The target is a gamma-glutamylcyclotransferase AIG2-like domain-containing protein from Comamonadaceae.

Target sequence: MPQPPRFDSARHVFVYGTLRRGGSNDITRLDPPPVPVGTAAVPGVLYDLGAYPGIALTGPASEGEGRVPVLGEVYAITPALERCLDRIEEVWPEPSGEYVKREVMVCLKESGAELSCLVYEISPAFLRGAPRLLHGDWMASR

Starting minibinder sequence: MPPDFTASQLRQYRRLRRAAAAGDLEGFFERMRELLAALAGGPAEDEEEREEKKALLRIILESFSDLLSEEEKAALRALIDA

Structure prediction before any mutation:
Amino acid sequence: MPQPPRFDSARHVFVYGTLRRGGSNDITRLDPPPVPVGTAAVPGVLYDLGAYPGIALTGPASEGEGRVPVLGEVYAITPALERCLDRIEEVWPEPSGEYVKREVMVCLKESGAELSCLVYEISPAFLRGAPRLLHGDWMASR
Amino acid sequence: MPPDFTASQLRQYRRLRRAAAAGDLEGFFERMRELLAALAGGPAEDEEEREEKKALLRIILESFSDLLSEEEKAALRALIDA
Repeated sequence: MPQPPRFDSARHVFVYGTLRRGGSNDITRLDPPPVPVGTAAVPGVLYDLGAYPGIALTGPASEGEGRVPVLGEVYAITPALERCLDRIEEVWPEPSGEYVKREVMVCLKESGAELSCLVYEISPAFLRGAPRLLHGDWMASR
Repeated sequence: MPPDFTASQLRQYRRLRRAAAAGDLEGFFERMRELLAALAGGPAEDEEEREEKKALLRIILESFSDLLSEEEKAALRALIDA
């Protein structure tokens, strides 16, 4: 497989769980490392799966419902890093069915810029009645 | 802050969740035995390692109580309290 040109546009990922800076799978420790872009809050429900979380995206239509959004971080990533993330989340090469790759528009808190970001969304079949984290922040104290 | 489990611990826990979601009870208990054997640990562990293992056991007990017998729950509680 050919190497992408160095001037190819980077893809972006929104991470909200163990991939966050300081998490168990901290994305900044991966090789090749990502470029930090900013922080964001995404419409969705954050579930506590015990050792890691899962987001169920609710889309912009639900934003006015008084729900607390899911907090996370945005990174620019190479195709090589995207493949690494896909392996960590078990969406490739052997999909577990637990997480599904989605693309969503994300608004950066720092600039107000909107970016299309990859998100690893939890499949409903894997929730097993897991409780919600109503504050929306996996890294917050429990 | 959530506990900072090792990559190996996270993979083993994820396998438990996957087996449970699939209704694969034989696989679930095989993954549980493997995880418990790994948590039995080496002879020299510090307090942080011990507390991290107990945290994972508490998560297992809470997450899978619907699949565990009372005897199995008691065994997990004993490990947590040890």

Every structure and binding outcome here is a prediction drawn from a computed model of the interface, not a measurement.

## Trial 1: L35 and I59

The binder receives L35->V, at a helix 2 position with no steady target contact, and I59->V, where the helix 3 isoleucine packs against target G50. The variant is inferior to the starting design by the score and is discarded. V59 touches target G50 and A51, so lost contact does not explain the result; the smaller side chains may pack less well within the binder.

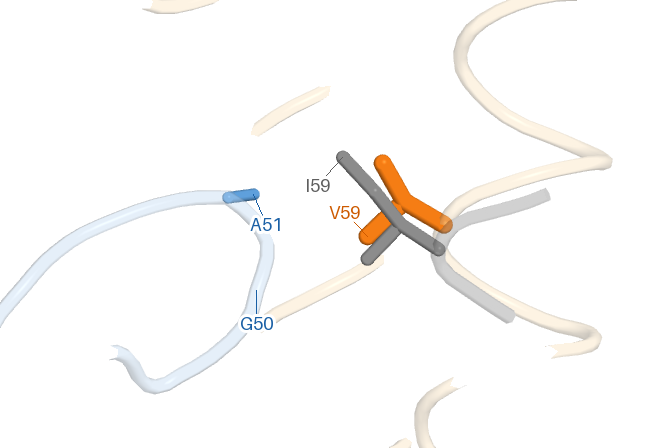
I59->V near target G50 and A51, with the old side chain gray, the new one orange and target residues blue. The close-ups each come from a single predicted structure, whose polar contacts are dashed; the text counts only contacts that most of the models share.

## Trial 2: F5, R17 and L67

This trial combines F5->Y, R17->K and L67->F. F5, in the N-terminal loop, rests on target A51 and forms a backbone hydrogen bond with target S24. R17, on helix 1, hydrogen-bonds to the backbone of target L49, F126 and L127, while L67, on helix 3, grazes target R128. The predicted effect is strongly negative, and no reliable pose emerges. Lysine keeps the charge but lacks arginine's branched array of hydrogen-bond donors, one possible cause among several.

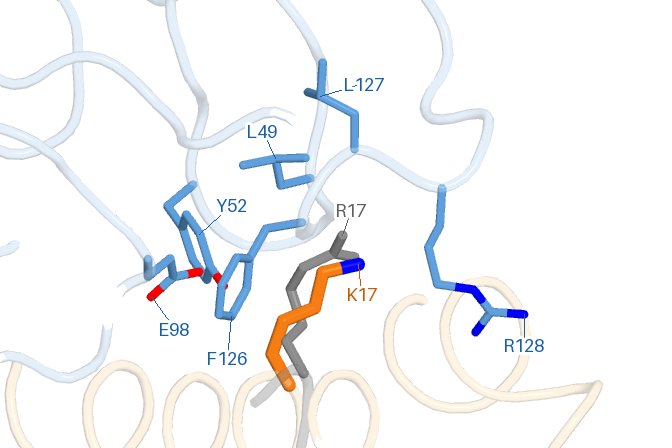
R17->K with target L49, Y52, F126 and L127.

## Trial 3: D4

D4->P replaces a loop aspartate that hydrogen-bonds to target S24. The substitution is predicted to be tolerated, without displacing the running best. P4 only brushes target G22, G23 and S24, but binder L10 gains packing on target T18 and Y52, which may offset the lost bond.

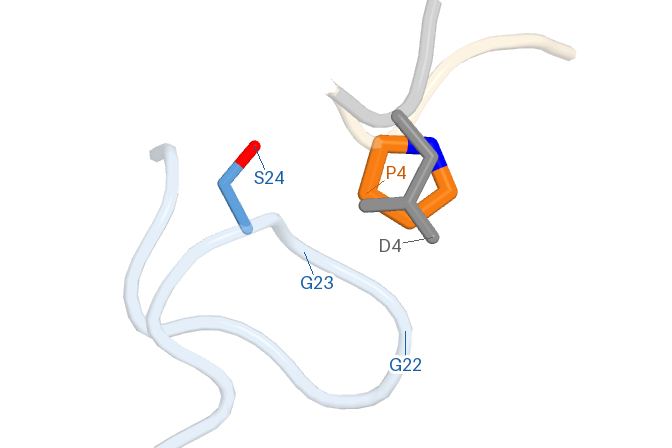
D4->P beside target G22, G23 and S24.

## Trial 4: R14 and D66

R14->Y changes a helix 1 arginine that lies against target Y52 and Y99 and forms salt bridges with target E89 and E98. D66->E lengthens the helix 3 partner of target R128. Together they are predicted to diminish binding sharply, leaving the pose uncertain. Tyrosine cannot form salt bridges with the glutamates, which makes it the likelier cause, although neither substitution is isolated.

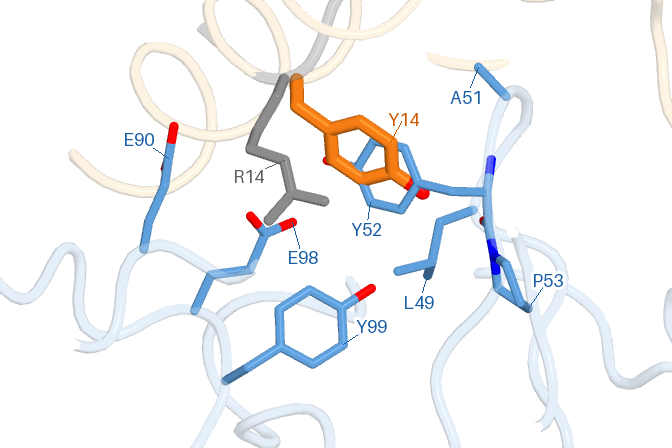
R14->Y laid onto the earlier pose, with target Y52, E98 and Y99.

## Trial 5: F5 and L67

F5->H alters the ring resting on target A51, and L67->I the residue at the fringe of target R128. The pair is predicted to be damaging. H5 keeps the backbone bond to target S24 but leaves A51, and binder P2 and D4 lose their contacts. A loosened N-terminal loop may be responsible.

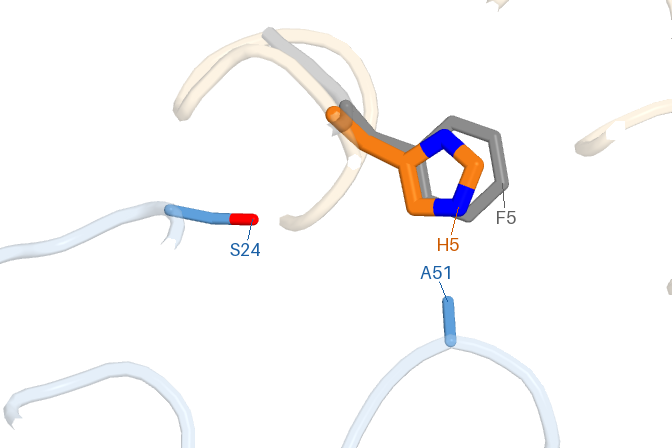
F5->H with target S24 and A51.

## Trial 6: D4 and A7

D4->P again removes the hydrogen bond to target S24, now alongside A7->P, at a position early in helix 1 with no steady contact. This variant is superior by the score and becomes the running best, carrying both prolines forward. P4 packs on target G23 and S24, P7 skims target S24 and N25, and binder L10 and Y13 extend their packing. Since D4->P alone is neutral, P7 appears to matter, by itself or with P4, perhaps by stiffening the entry to the helix.

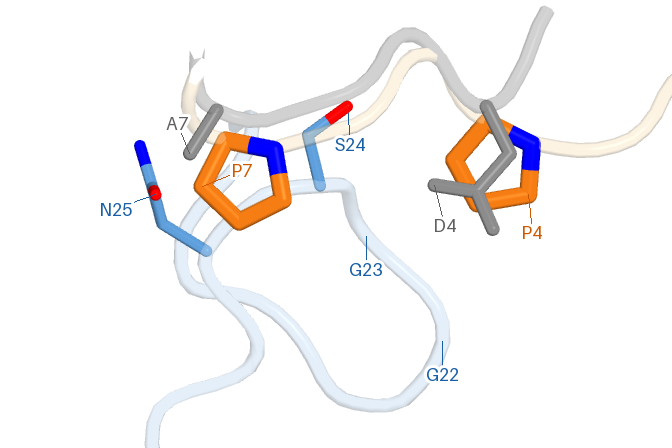
D4->P and A7->P along target G22, G23, S24 and N25.

## Trial 7: F5 and R17

F5->W enlarges the ring over target A51, and R17->F replaces the arginine bonded to the target backbone. Predicted binding falls steeply, and the binder cannot be placed with confidence. The phenylalanine side chain donates no hydrogen bonds, and tryptophan may also crowd its site.

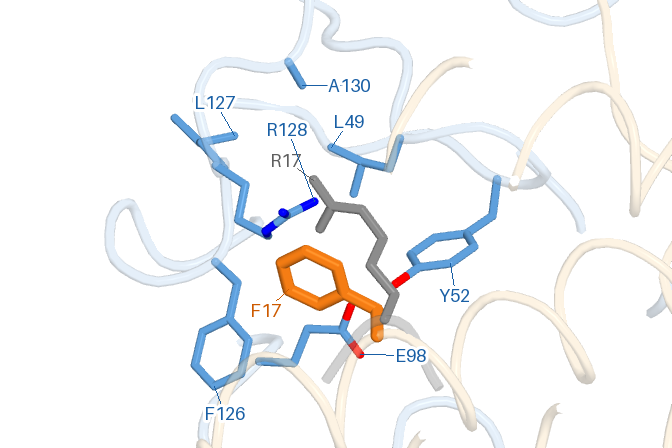
R17->F laid onto the earlier pose, with target L49, Y52, F126 and L127.

## Trial 8: L10

L10->F changes a helix 1 leucine nestled against target T18, A51 and Y52. The substitution is predicted to be highly damaging. F10 retains only Y52, while binder P4 and F5 lose their hold on target G23 and S24. The ring is probably too bulky here and pushes the neighbouring loop away.

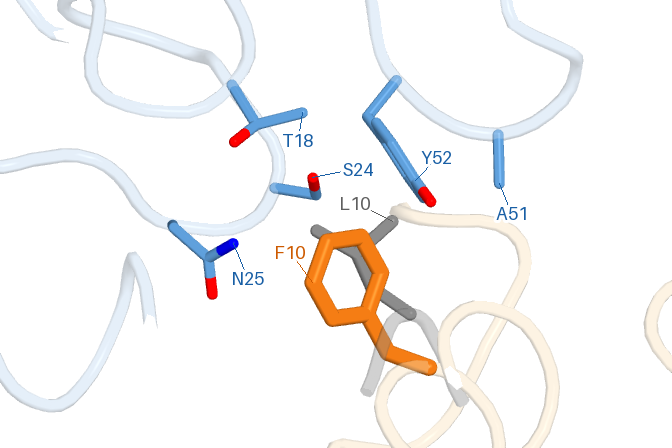
L10->F among target T18, S24, A51 and Y52.

## Trial 9: A21

A21->V enlarges a helix 1 residue that touches target F126. It is predicted to boost binding greatly and joins the running best. V21 packs on both F126 and target R128, as binder A20 eases away from the latter. The added methyl groups plausibly fill space beside the aromatic ring and the arginine's aliphatic stem.

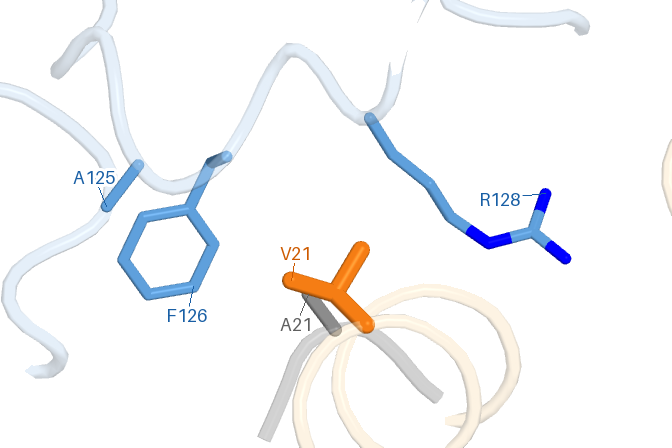
A21->V with target A125, F126 and R128.

## Trial 10: L67

L67->I reshapes the side chain that just reaches target R128. The predicted effect is negligible, and the running best stands. I67 is equally peripheral, so the distinction between these isomers seems to matter little.

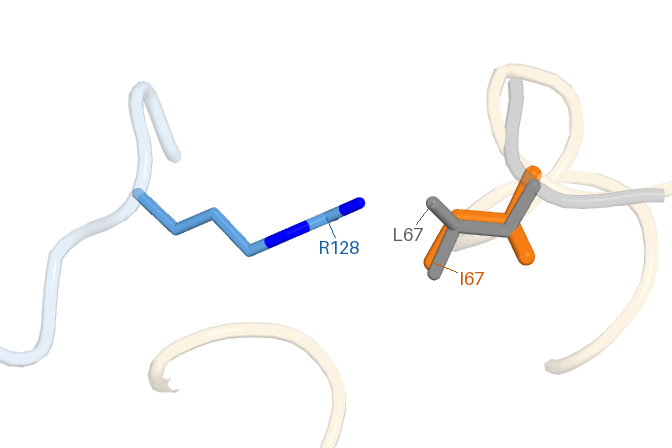
L67->I near target R128.

## Trial 11: L10, R14 and L67

L10->F affects the packing on target T18, A51 and Y52, R14->M the salt bridges to target E89 and E98, and L67->Y the slight contact with target R128. By the score, the result is far inferior, and it has no dependable pose. F10 is already unfavourable alone, and losing the charge at position 14 may compound the problem.

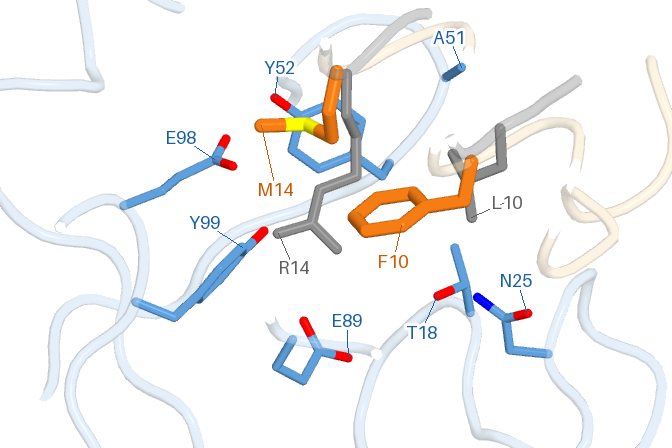
L10->F and R14->M laid onto the earlier pose, with target T18, A51, Y52, E89 and E98.

## Trial 12: L10, R17 and A20

The substitutions are L10->G, in the patch around target A51; R17->D, at the bonds to the backbone of target F126 and L127; and A20->K, at the edge of target R128. Their predicted effect is severely negative, with the pose unresolved. Glycine gives up side-chain packing and aspartate would face backbone carbonyls with a negative charge, so either could account for this.

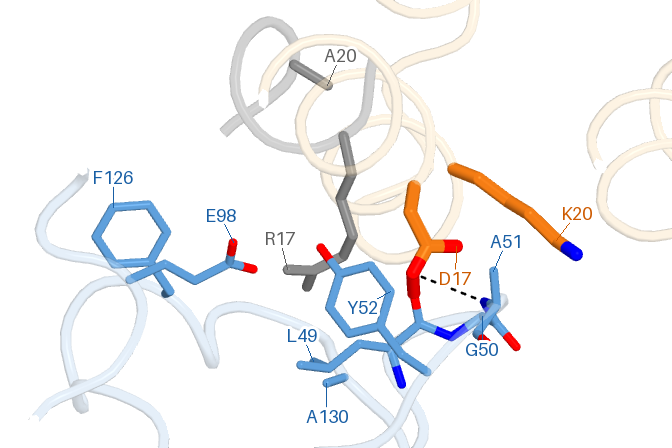
R17->D and A20->K with target L49, Y52 and F126.

## Trial 13: R17

R17->V alone replaces the arginine that lies on target L49 and Y52 and bonds to the backbone of target F126 and L127. It is predicted to diminish binding drastically, and no convincing pose remains. This isolates the importance of R17: valine presumably offers neither the reach nor the donors that the site requires.

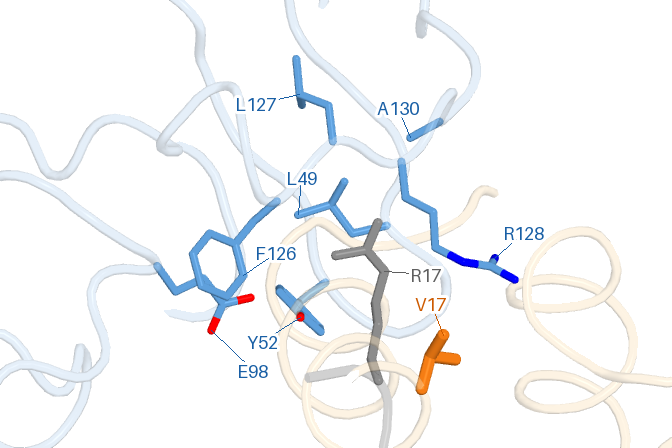
R17->V laid onto the earlier pose, with target L49, Y52, F126 and L127.

## Trial 14: R17 and R18

R17->F, at the same backbone-binding position, accompanies R18->Y. R18, also on helix 1, forms salt bridges with target E90 and E98 and packs on target S96 and F126. The variant is predicted to be very damaging and yields no trustworthy pose. Losing R17 could suffice, leaving the cost of Y18 unknown.

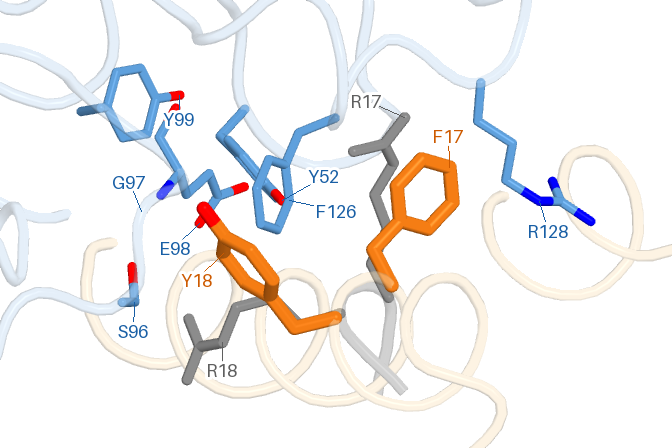
R17->F and R18->Y laid onto the earlier pose, with target Y52, S96, E98 and F126.

## Trial 15: F5, A20 and L56

F5->H changes the ring on target A51, while A20->K and L56->F (helix 3) change residues that graze target R128 and A51, respectively. The combination is predicted to be tolerated but is not retained. K20 and F56 make no steady contact. Unlike in trial 5, H5 keeps its packing on A51, suggesting that histidine can serve when the loop stays seated, perhaps aided by the prolines.

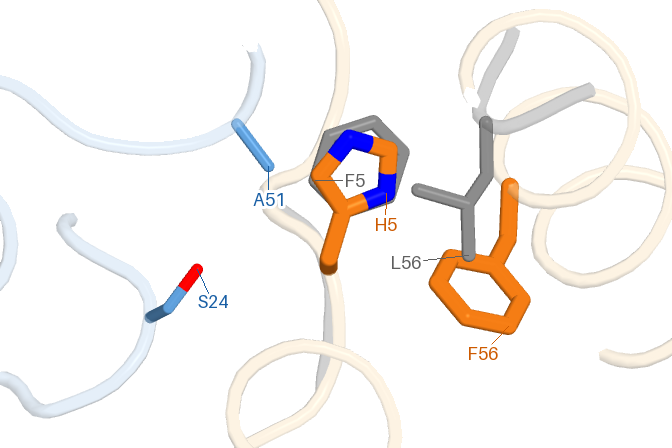
F5->H and L56->F with target S24 and A51.

## Trial 16: P4 and R14

P4->D restores the original residue where proline touches target G23, and R14->L replaces the partner of target E89 and E98. The design is markedly inferior by the score and lacks a credible pose. Aspartate and proline performed alike in trial 3, so the likelier cause is leucine, which cannot complement this acidic patch.

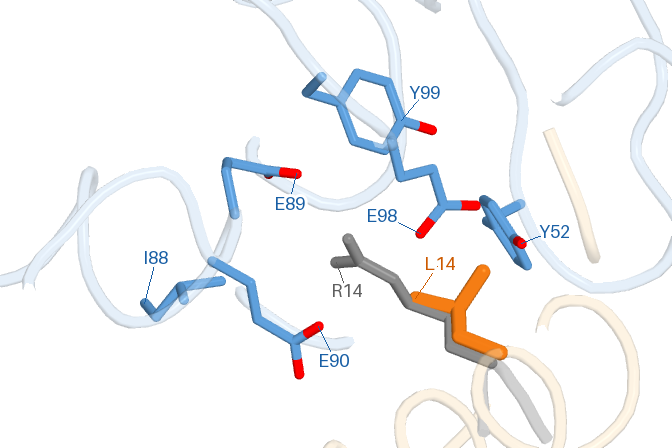
R14->L laid onto the earlier pose, with target Y52, E89, E98 and Y99.

## Trial 17: R18, V21 and L56

R18->N replaces the partner of target E90 and E98, V21->L the residue packed on target F126 and R128, and L56->T a marginal neighbour of target A51. Predicted binding is greatly diminished. The pose shifts: N18 keeps only F126, L21 makes glancing contact, and T56 has no steady partner. Binder Y13 and R17 also lose bonds to the target backbone. Lost charge and a poorer fit at position 21 may both contribute.

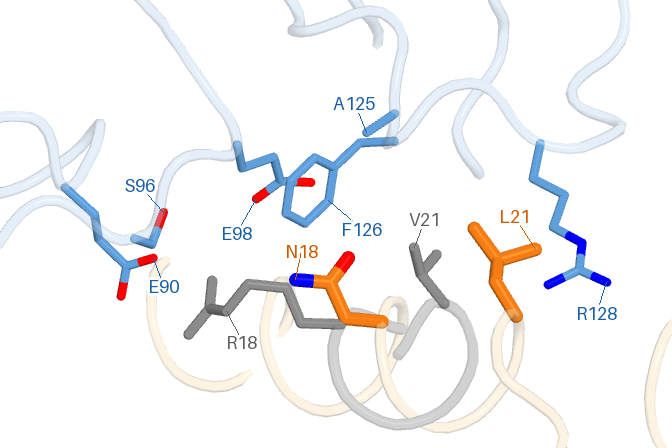
R18->N and V21->L with target E90, E98, F126 and R128.

## Trial 18: L10, L25 and M32

L10->I alters the residue against target T18, A51 and Y52, while L25->D and M32->L change helix 2 positions without steady target contact. The set is predicted to be advantageous and becomes the running best. I10 packs on target S24 and A51, whereas D25 and L32 remain outside the interface. The gain could reflect a better local fit or changes within the binder; the contacts cannot distinguish these.

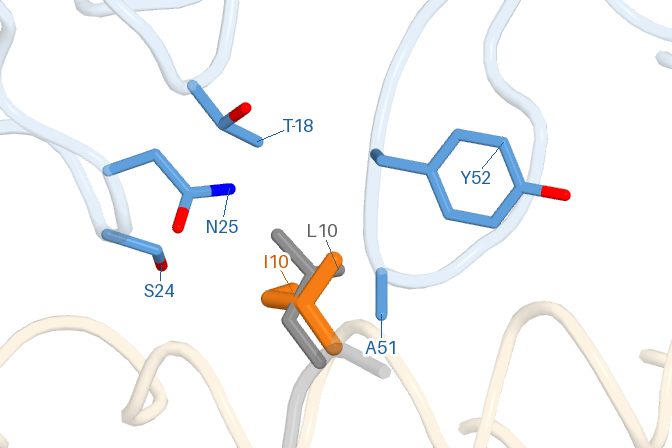
L10->I among target T18, S24, A51 and Y52.

## What the predictions favor

The best design overall comes from trial 18 and is far superior to the start by the score. It carries D4->P, A7->P, L10->I, A21->V, L25->D and M32->L.

Final sequence: MPPPFTPSQIRQYRRLRRAAVAGDDEGFFERLRELLAALAGGPAEDEEEREEKKALLRIILESFSDLLSEEEKAALRALIDA

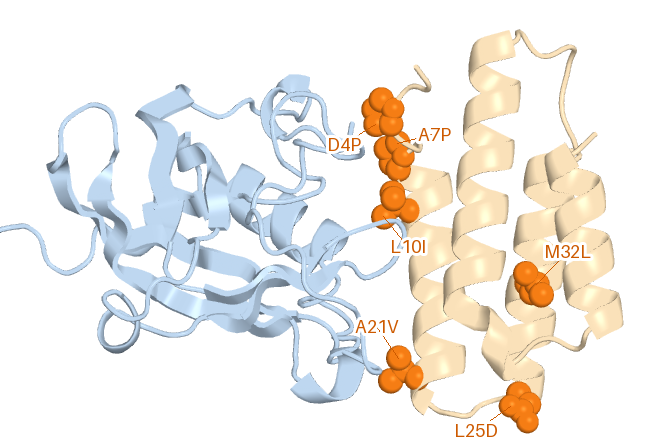
The final complex, with the target pale blue, the binder pale orange and side chains that differ from the start as orange spheres.

The predictions favor an interface carried by helix 1 of the binder. Position 17 calls for arginine, which reaches the backbone of target L49, F126 and L127. Arginines at 14 and 18 complement target E89, E90 and E98, although neither is varied alone. Valine at 21 suits target F126 and R128, and leucine or isoleucine at 10 fits beside target A51.

Around this core, prolines at 4 and 7 are favored together, with a ring at 5 resting on target A51. Binder Y13 bonds to the backbone of target L49, I59 covers target G50, and S63 and D66 engage target R128, though Y13 and S63 are untested. The changes to avoid, by these predictions, are replacing R17, removing the positive charge at 14 or 18, and placing a bulky ring at 10.